Researcher: The target is an Asp23/Gls24 family envelope stress response protein from Chloroflexota, possibly a single domain of it: MSTYSGTPGKTTIAVDVLLTVARLTTLGVAGVTRMGHGSANRVKGFIRKHNVDEGVEIEVQDDIVYADLFVVLDKDANVRQVGSTIQQEVSRAILDIVGMQVGWINVHVEDIDYTSGD

The starting design is a 69-residue minibinder: MSNEELHDELKELLEKLLEIVGEEEAFRGLERIADKILENIKGSSEKVKELMSKYIREEMKKIEEKRKQ

Folding the sequences together gives this model.
Amino acid sequence: MSTYSGTPGKTTIAVDVLLTVARLTTLGVAGVTRMGHGSANRVKGFIRKHNVDEGVEIEVQDDIVYADLFVVLDKDANVRQVGSTIQQEVSRAILDIVGMQVGWINVHVEDIDYTSGD
Amino acid sequence: MSNEELHDELKELLEKLLEIVGEEEAFRGLERIADKILENIKGSSEKVKELMSKYIREEMKKIEEKRKQ
């Protein structure tokens, strides 16, 4: 359906929302100090592809969301626990806020932040 | 992330959410994200959290009024 009837096109706007929801939700997880850069974004840096934004890569197929999250963790973080928490919180946020199902979420720890003041 | 940066991000997210979901879903979703981030920011107090939540709700009302006019 290419006709627009007053409701915004879901594919383009939904991915933009998904990127922001995923990023902000991830930053809200204890142990995350910042988003990483994501290696796929650097390889494709001339044109925005696969709807990538600051350490978040989103793909949507058949209304199911697939995400890669690139993060930098606090030096005292339990990596496995934080990664699992990110997966749970991002999946819940996408379903509750956007109404879309999540297929998988991969969490990539790019770096450890040794400068955090604890 | 500073409180000002968080405010700008949440305002932008609210505007985007209103384009694809209903107002109630957008407000509820935004409040949940804001609460989570503020809960996990070091040095954040209940007073700062309340002020941020109040400010976000005020911005939502401004947008809602513009959309009804």

How does it sit?

Modeller: It has three helices, but no reliable placement on the target. All structures and binding effects here are computed, not measured.

Researcher: What does E9S+L38I+K42R do to the binder's first helix, second helix and following loop, respectively?

Modeller: This candidate ranks worse than the start, which remains the reference. Neither docks convincingly, so contacts offer no explanation.

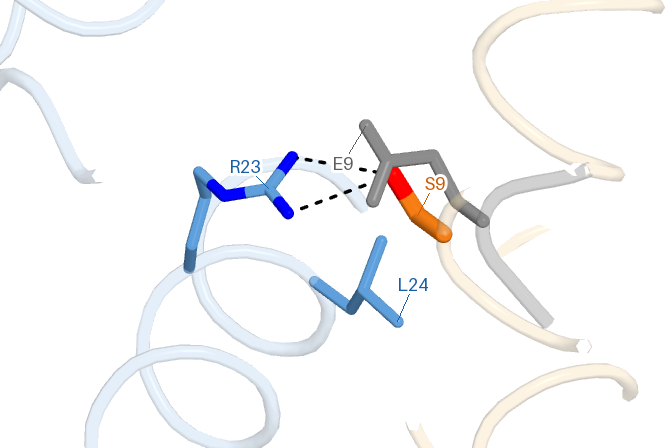
Binder replacement E9S near target R23 and L24, with the old side chain gray, the new one orange and target residues blue. Dashes in these pictures mark polar contacts in a single prediction; a bond that most other predictions lack is treated as absent in the text.

Researcher: And I37A+K42R+K68N, in the second helix, loop and third helix?

Modeller: It also ranks worse, with its position still unresolved.

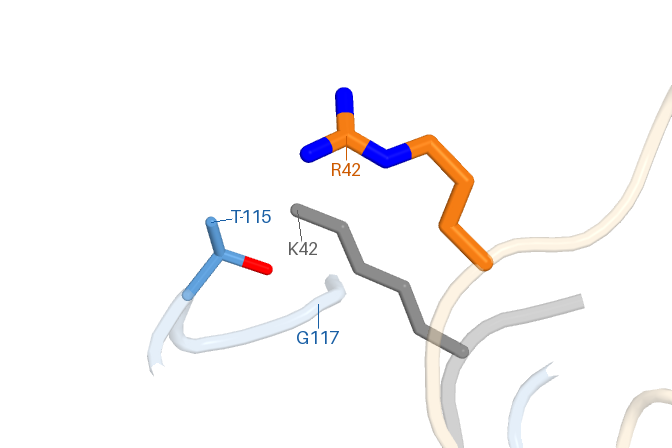
K42R near target T115 and G117, with the old binder laid onto the new pose.

Researcher: What about M1R+L17V+R32Q, at the binder's N-terminus and in its first two helices?

Modeller: Weaker binding is predicted, again without a trustworthy complex to interpret.

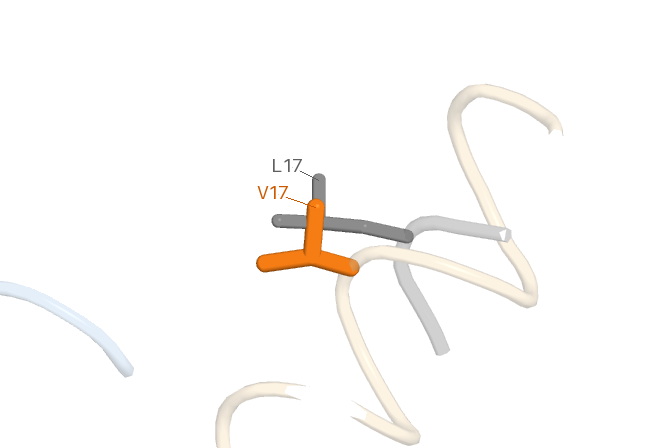
L17V, with the old binder laid onto the new pose and no target residue close enough to draw.

Researcher: I20M+K42R puts a flexible methionine in the first helix and arginine in the loop. How does it fare?

Modeller: It ranks worse and finds no definite site. The start is still the reference.

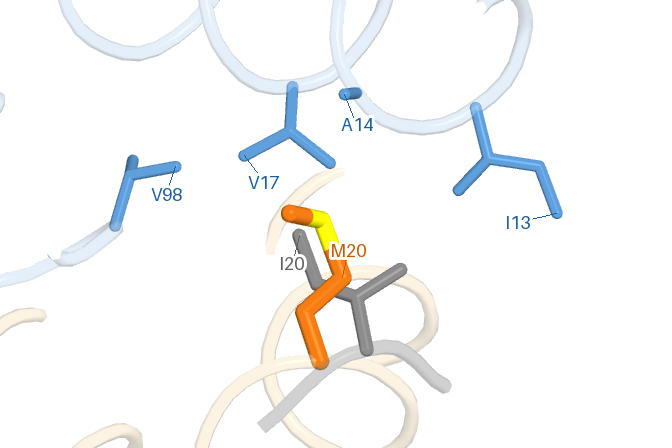
I20M beside target I13, A14, V17 and V98.

Researcher: And M1P+K16R+E39G, at the N-terminus and in the first two helices?

Modeller: This is expected to be a stronger binder and becomes the reference. It now docks, with binder R16 lying against target D16 and V17 and forming a salt bridge to the aspartate. Binder P1 and G39 make no lasting contact. Arginine's broad charged group may help anchor the helix, though the three replacements cannot be separated.

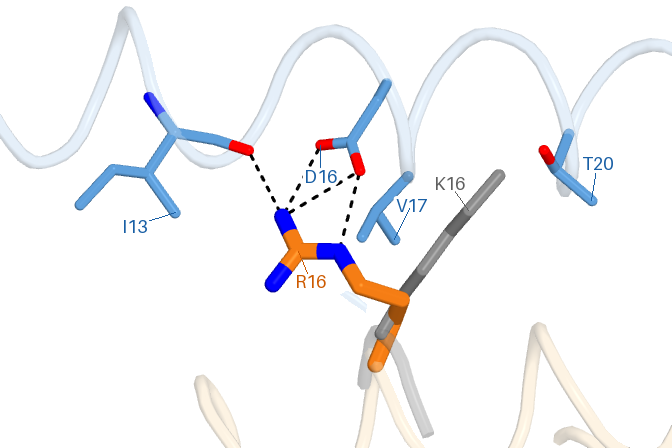
K16R beside target I13, D16, V17 and T20.

Researcher: Binder V21, in the first loop, rests on target V98, while second-helix E25 grazes target D96 and I97. What does V21E+E25M do?

Modeller: It ranks far worse, and the docking becomes uncertain. A charge beside a hydrophobic valine is plausibly costly, but the methionine may contribute.

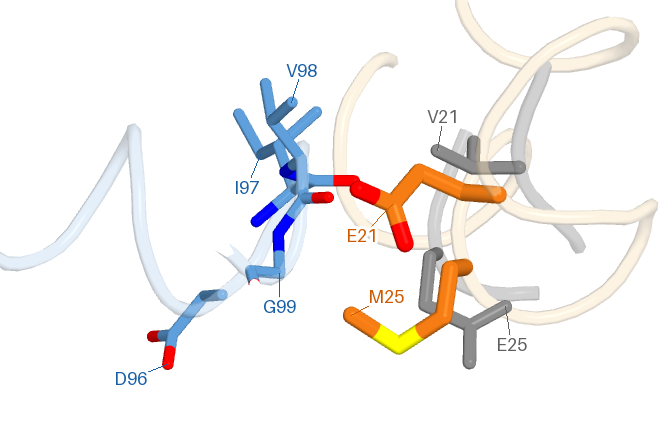
V21E+E25M near target D96, I97 and V98, with the variant laid onto the earlier pose.

Researcher: How does I37A+K42R fare on this reference? Binder I37 leans on target L24, and binder K42 brushes target G117.

Modeller: It is predicted to bind more weakly, with no clear placement. Alanine may be too short to cover the leucine, although its effect isn't isolated.

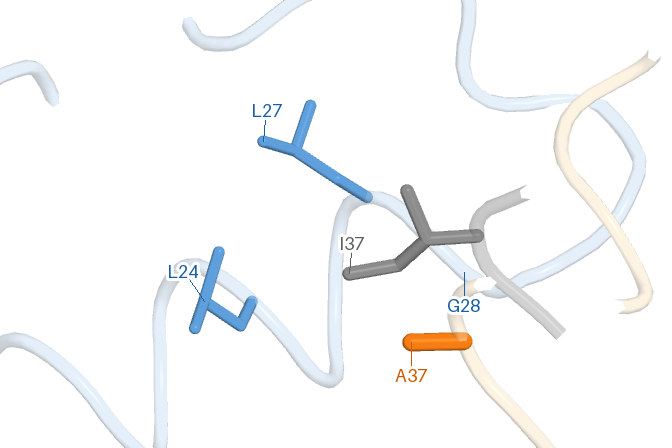
I37A near target L24, L27 and G28.

Researcher: In the binder's first helix, L6 skims target L24 and E9 pairs with target R23. What happens with L6M+E9L+E25M?

Modeller: The candidate ranks far worse and has no dependable pose. It removes a salt bridge, but also shares E25M with another large drop, so the cause is ambiguous.

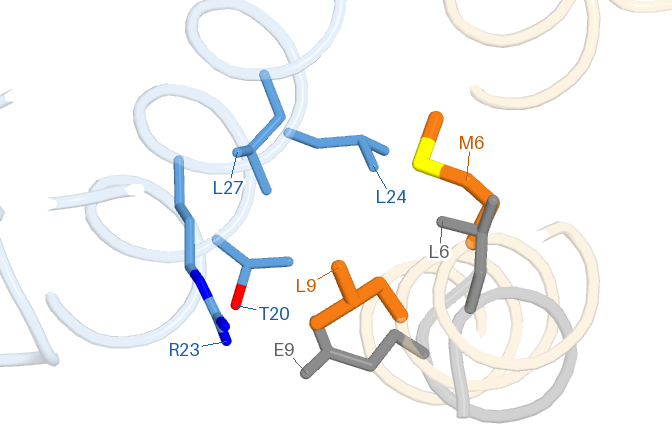
E9L and L6M near target T20, R23, L24 and L27.

Researcher: Binder R32, in the second helix, sits near another positive charge, target R92. What about R32E+K42R?

Modeller: A far weaker binder is expected, and the complex is unresolved. Reversing the charge might suit target R92, but target E89 is also nearby and could repel a glutamate.

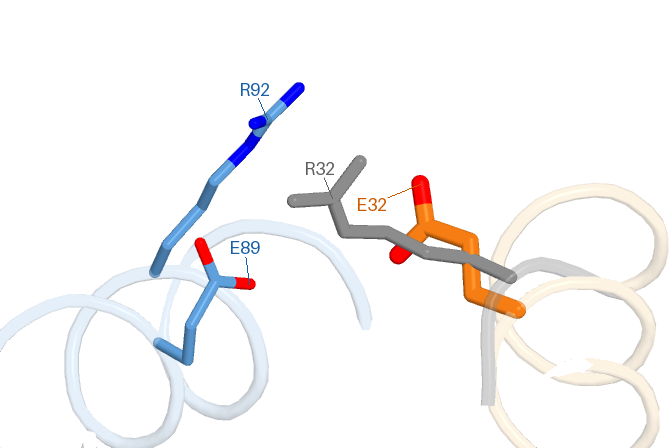
R32E near target E89 and R92, with the variant laid onto the earlier pose.

Researcher: And V21I+R32E, which also enlarges the binder side chain resting on target V98?

Modeller: That too ranks far worse, without a settled position. R32E is common to both candidates, making it the likelier cause, though it never appears alone.

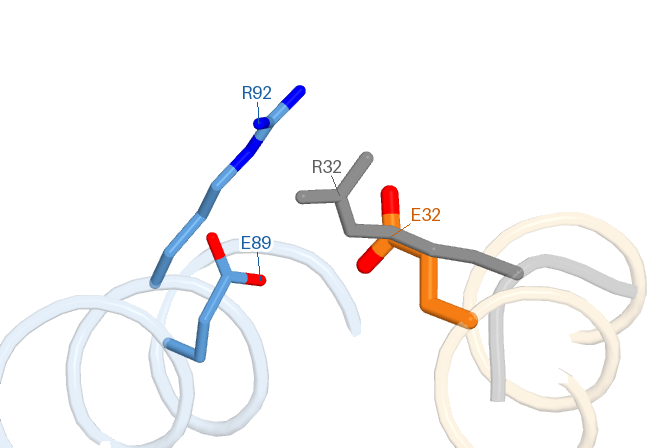
R32E beside target E89 and R92, with this variant overlaid on the earlier pose.

Researcher: Binder R16 meets target D16 and V17, and binder L17 nestles against target V17 and I97. What does R16Q+L17T do?

Modeller: Predicted binding is much weaker, and the pose is no longer credible. Glutamine cannot form the salt bridge, and threonine is smaller and more polar than leucine, so both could undermine the first helix's hold.

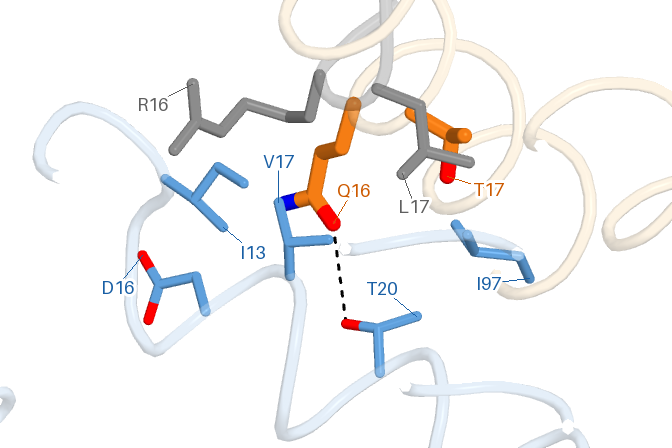
R16Q+L17T near target I13, D16, V17, T20 and I97.

Researcher: H7L+E50K changes binder positions in the first and third helices, neither in regular contact with the target. Does it matter?

Modeller: It ranks better and becomes the reference. Neither new side chain engages the target either, so direct contacts don't explain the gain. An effect on the binder's own fold or charge is possible.

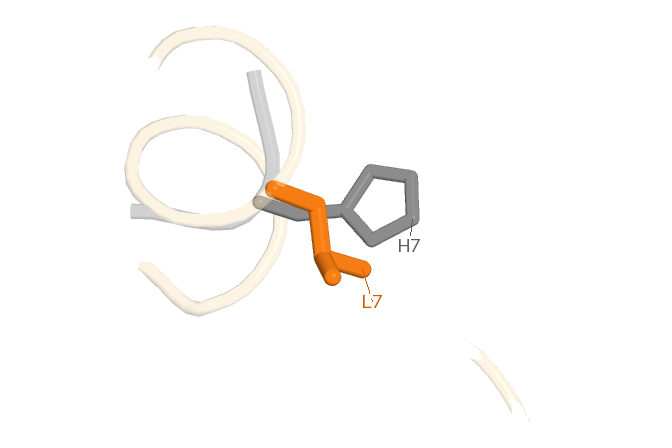
H7L, with no target residue close enough to draw.

Researcher: Now second-helix G29 just reaches target I97, binder I37 lies on target L24, and binder K42 grazes the target's C-terminal tail. What about G29A+I37A+K42R?

Modeller: It ranks far worse. Binder A29 presses on target I97 and binder R16 gains a hydrogen bond to target I13's backbone, but binder A37 only skims target L24 and G28, and R42 hardly reaches target D118. Binder R32 loses the salt bridge it makes with target E89 in this reference, along with its packing against target R92, and binder K36 leaves target G28. The second helix seems to be unseated.

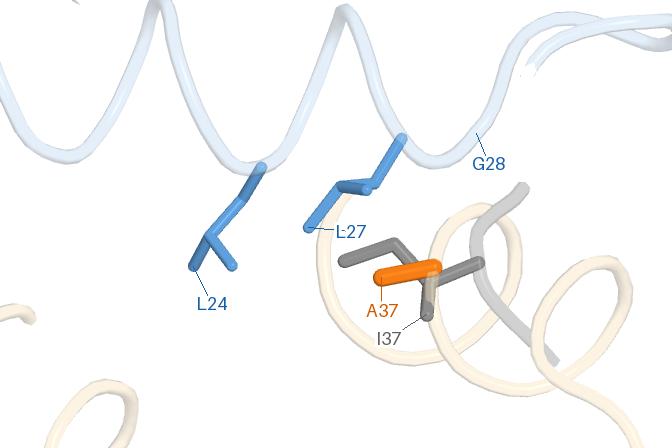
I37A beside target L24, L27 and G28.

Researcher: And G29A+K42R, leaving binder I37 in place?

Modeller: This is also expected to be a far weaker binder, with no reliable docking. A large drop therefore doesn't require I37A. Even an added methyl at binder position 29 may crowd target I97, though K42R accompanies it both times.

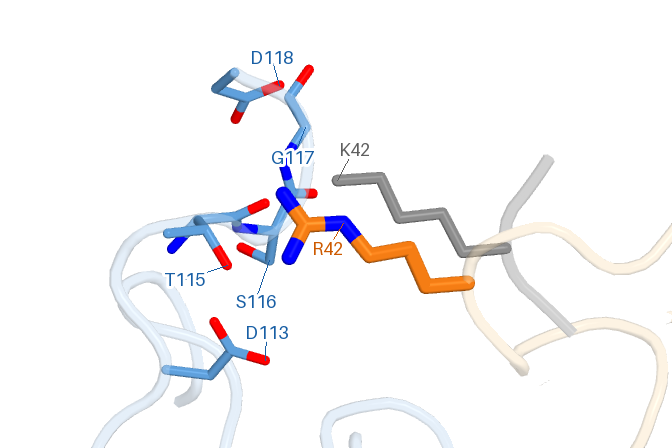
K42R near target D113, T115, S116, G117 and D118, with the variant laid onto the earlier pose.

Researcher: Binder E9 pairs with target R23 and touches target L24, while second-helix L30 has no persistent target contact. What does E9S+L30V give?

Modeller: It is predicted to bind more tightly and is the new reference. Binder S9 keeps the contact with target L24, V30 stays off the target, and binder K42 gains a salt bridge to target D74. The pairing with target R23 appears dispensable, but neither replacement can take sole credit.

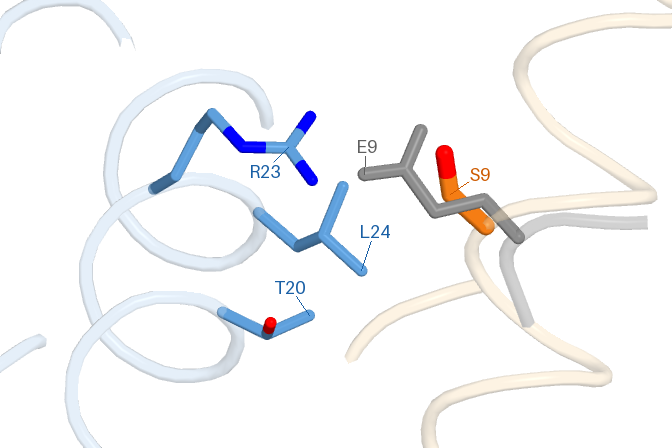
E9S beside target T20, R23 and L24.

Researcher: Binder L38 has no stable target contact, and binder K42 now pairs with target D74. How about L38I+K42R?

Modeller: It ranks far better and takes over as the reference. Binder R42 gives up that salt bridge and settles against target T33, on a strand. Binder I38 stays out of the interface, while binder L13 gains contact with target L24, suggesting that the helices seat more snugly. K42R appears in many poorer candidates, and both replacements occur with E9S in the first, so the benefit seems to depend on the surrounding sequence.

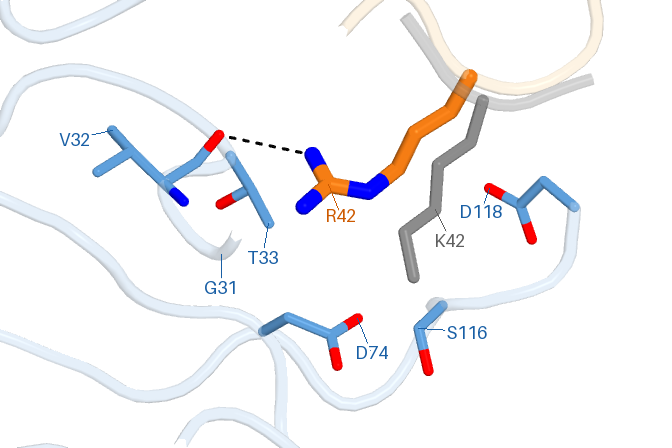
K42R near target G31, V32, T33 and D74.

Researcher: First-helix E19 makes no sustained target contact. Binder R32 pairs with target E89 and lies along target R92, despite their matching charges. What does E19Q+R32F do?

Modeller: Much weaker binding is predicted, and the placement becomes doubtful. Phenylalanine cannot pair with target E89. That would fit the glutamate results at this position, although E19Q may also matter.

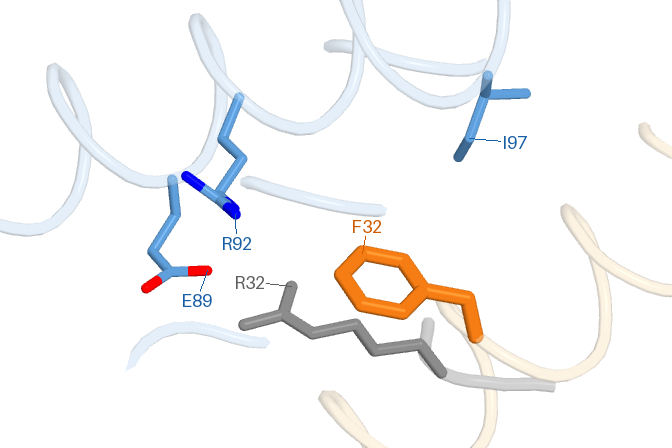
R32F near target E89, R92 and I97.

Researcher: Which design comes out best overall?

Modeller: The one carrying M1P+H7L+E9S+K16R+L30V+L38I+E39G+K42R+E50K. It ranks far better than the start, and its predicted interface is confident.

Its sequence is: PSNEELLDSLKELLERLLEIVGEEEAFRGVERIADKIIGNIRGSSEKVKKLMSKYIREEMKKIEEKRKQ

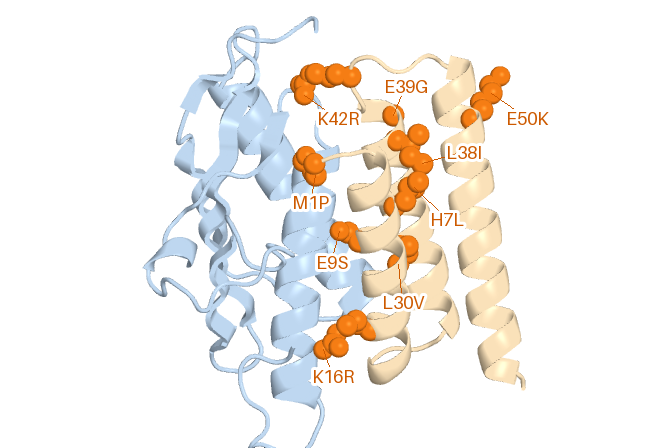
The final complex, with the target pale blue, the binder pale orange and side chains that differ from the start as orange spheres.

Researcher: What does this target want from a binder?

Modeller: The predictions favor two helices covering a largely hydrophobic helical surface. Binder L13, L17 and I20 supply nonpolar side chains for target I13, V17, T20, V21 and I97. Target L24 is central, meeting binder L13, I33, I37 and the small S9.

Around that patch, they favor arginine at binder position 16 for target D16 and at 32 for target E89. Arginine at 42 suits target T33, but only in the final context. Binder K36 and N40 lie over target G28, with the asparagine hydrogen-bonding to the backbone of target L27 and V29.

They disfavor candidates that shrink binder L17 or I37, remove the positive charge at 16 or 32, enlarge G29, or replace V21 or E25. Those replacements all come in combinations, so each warning is tentative.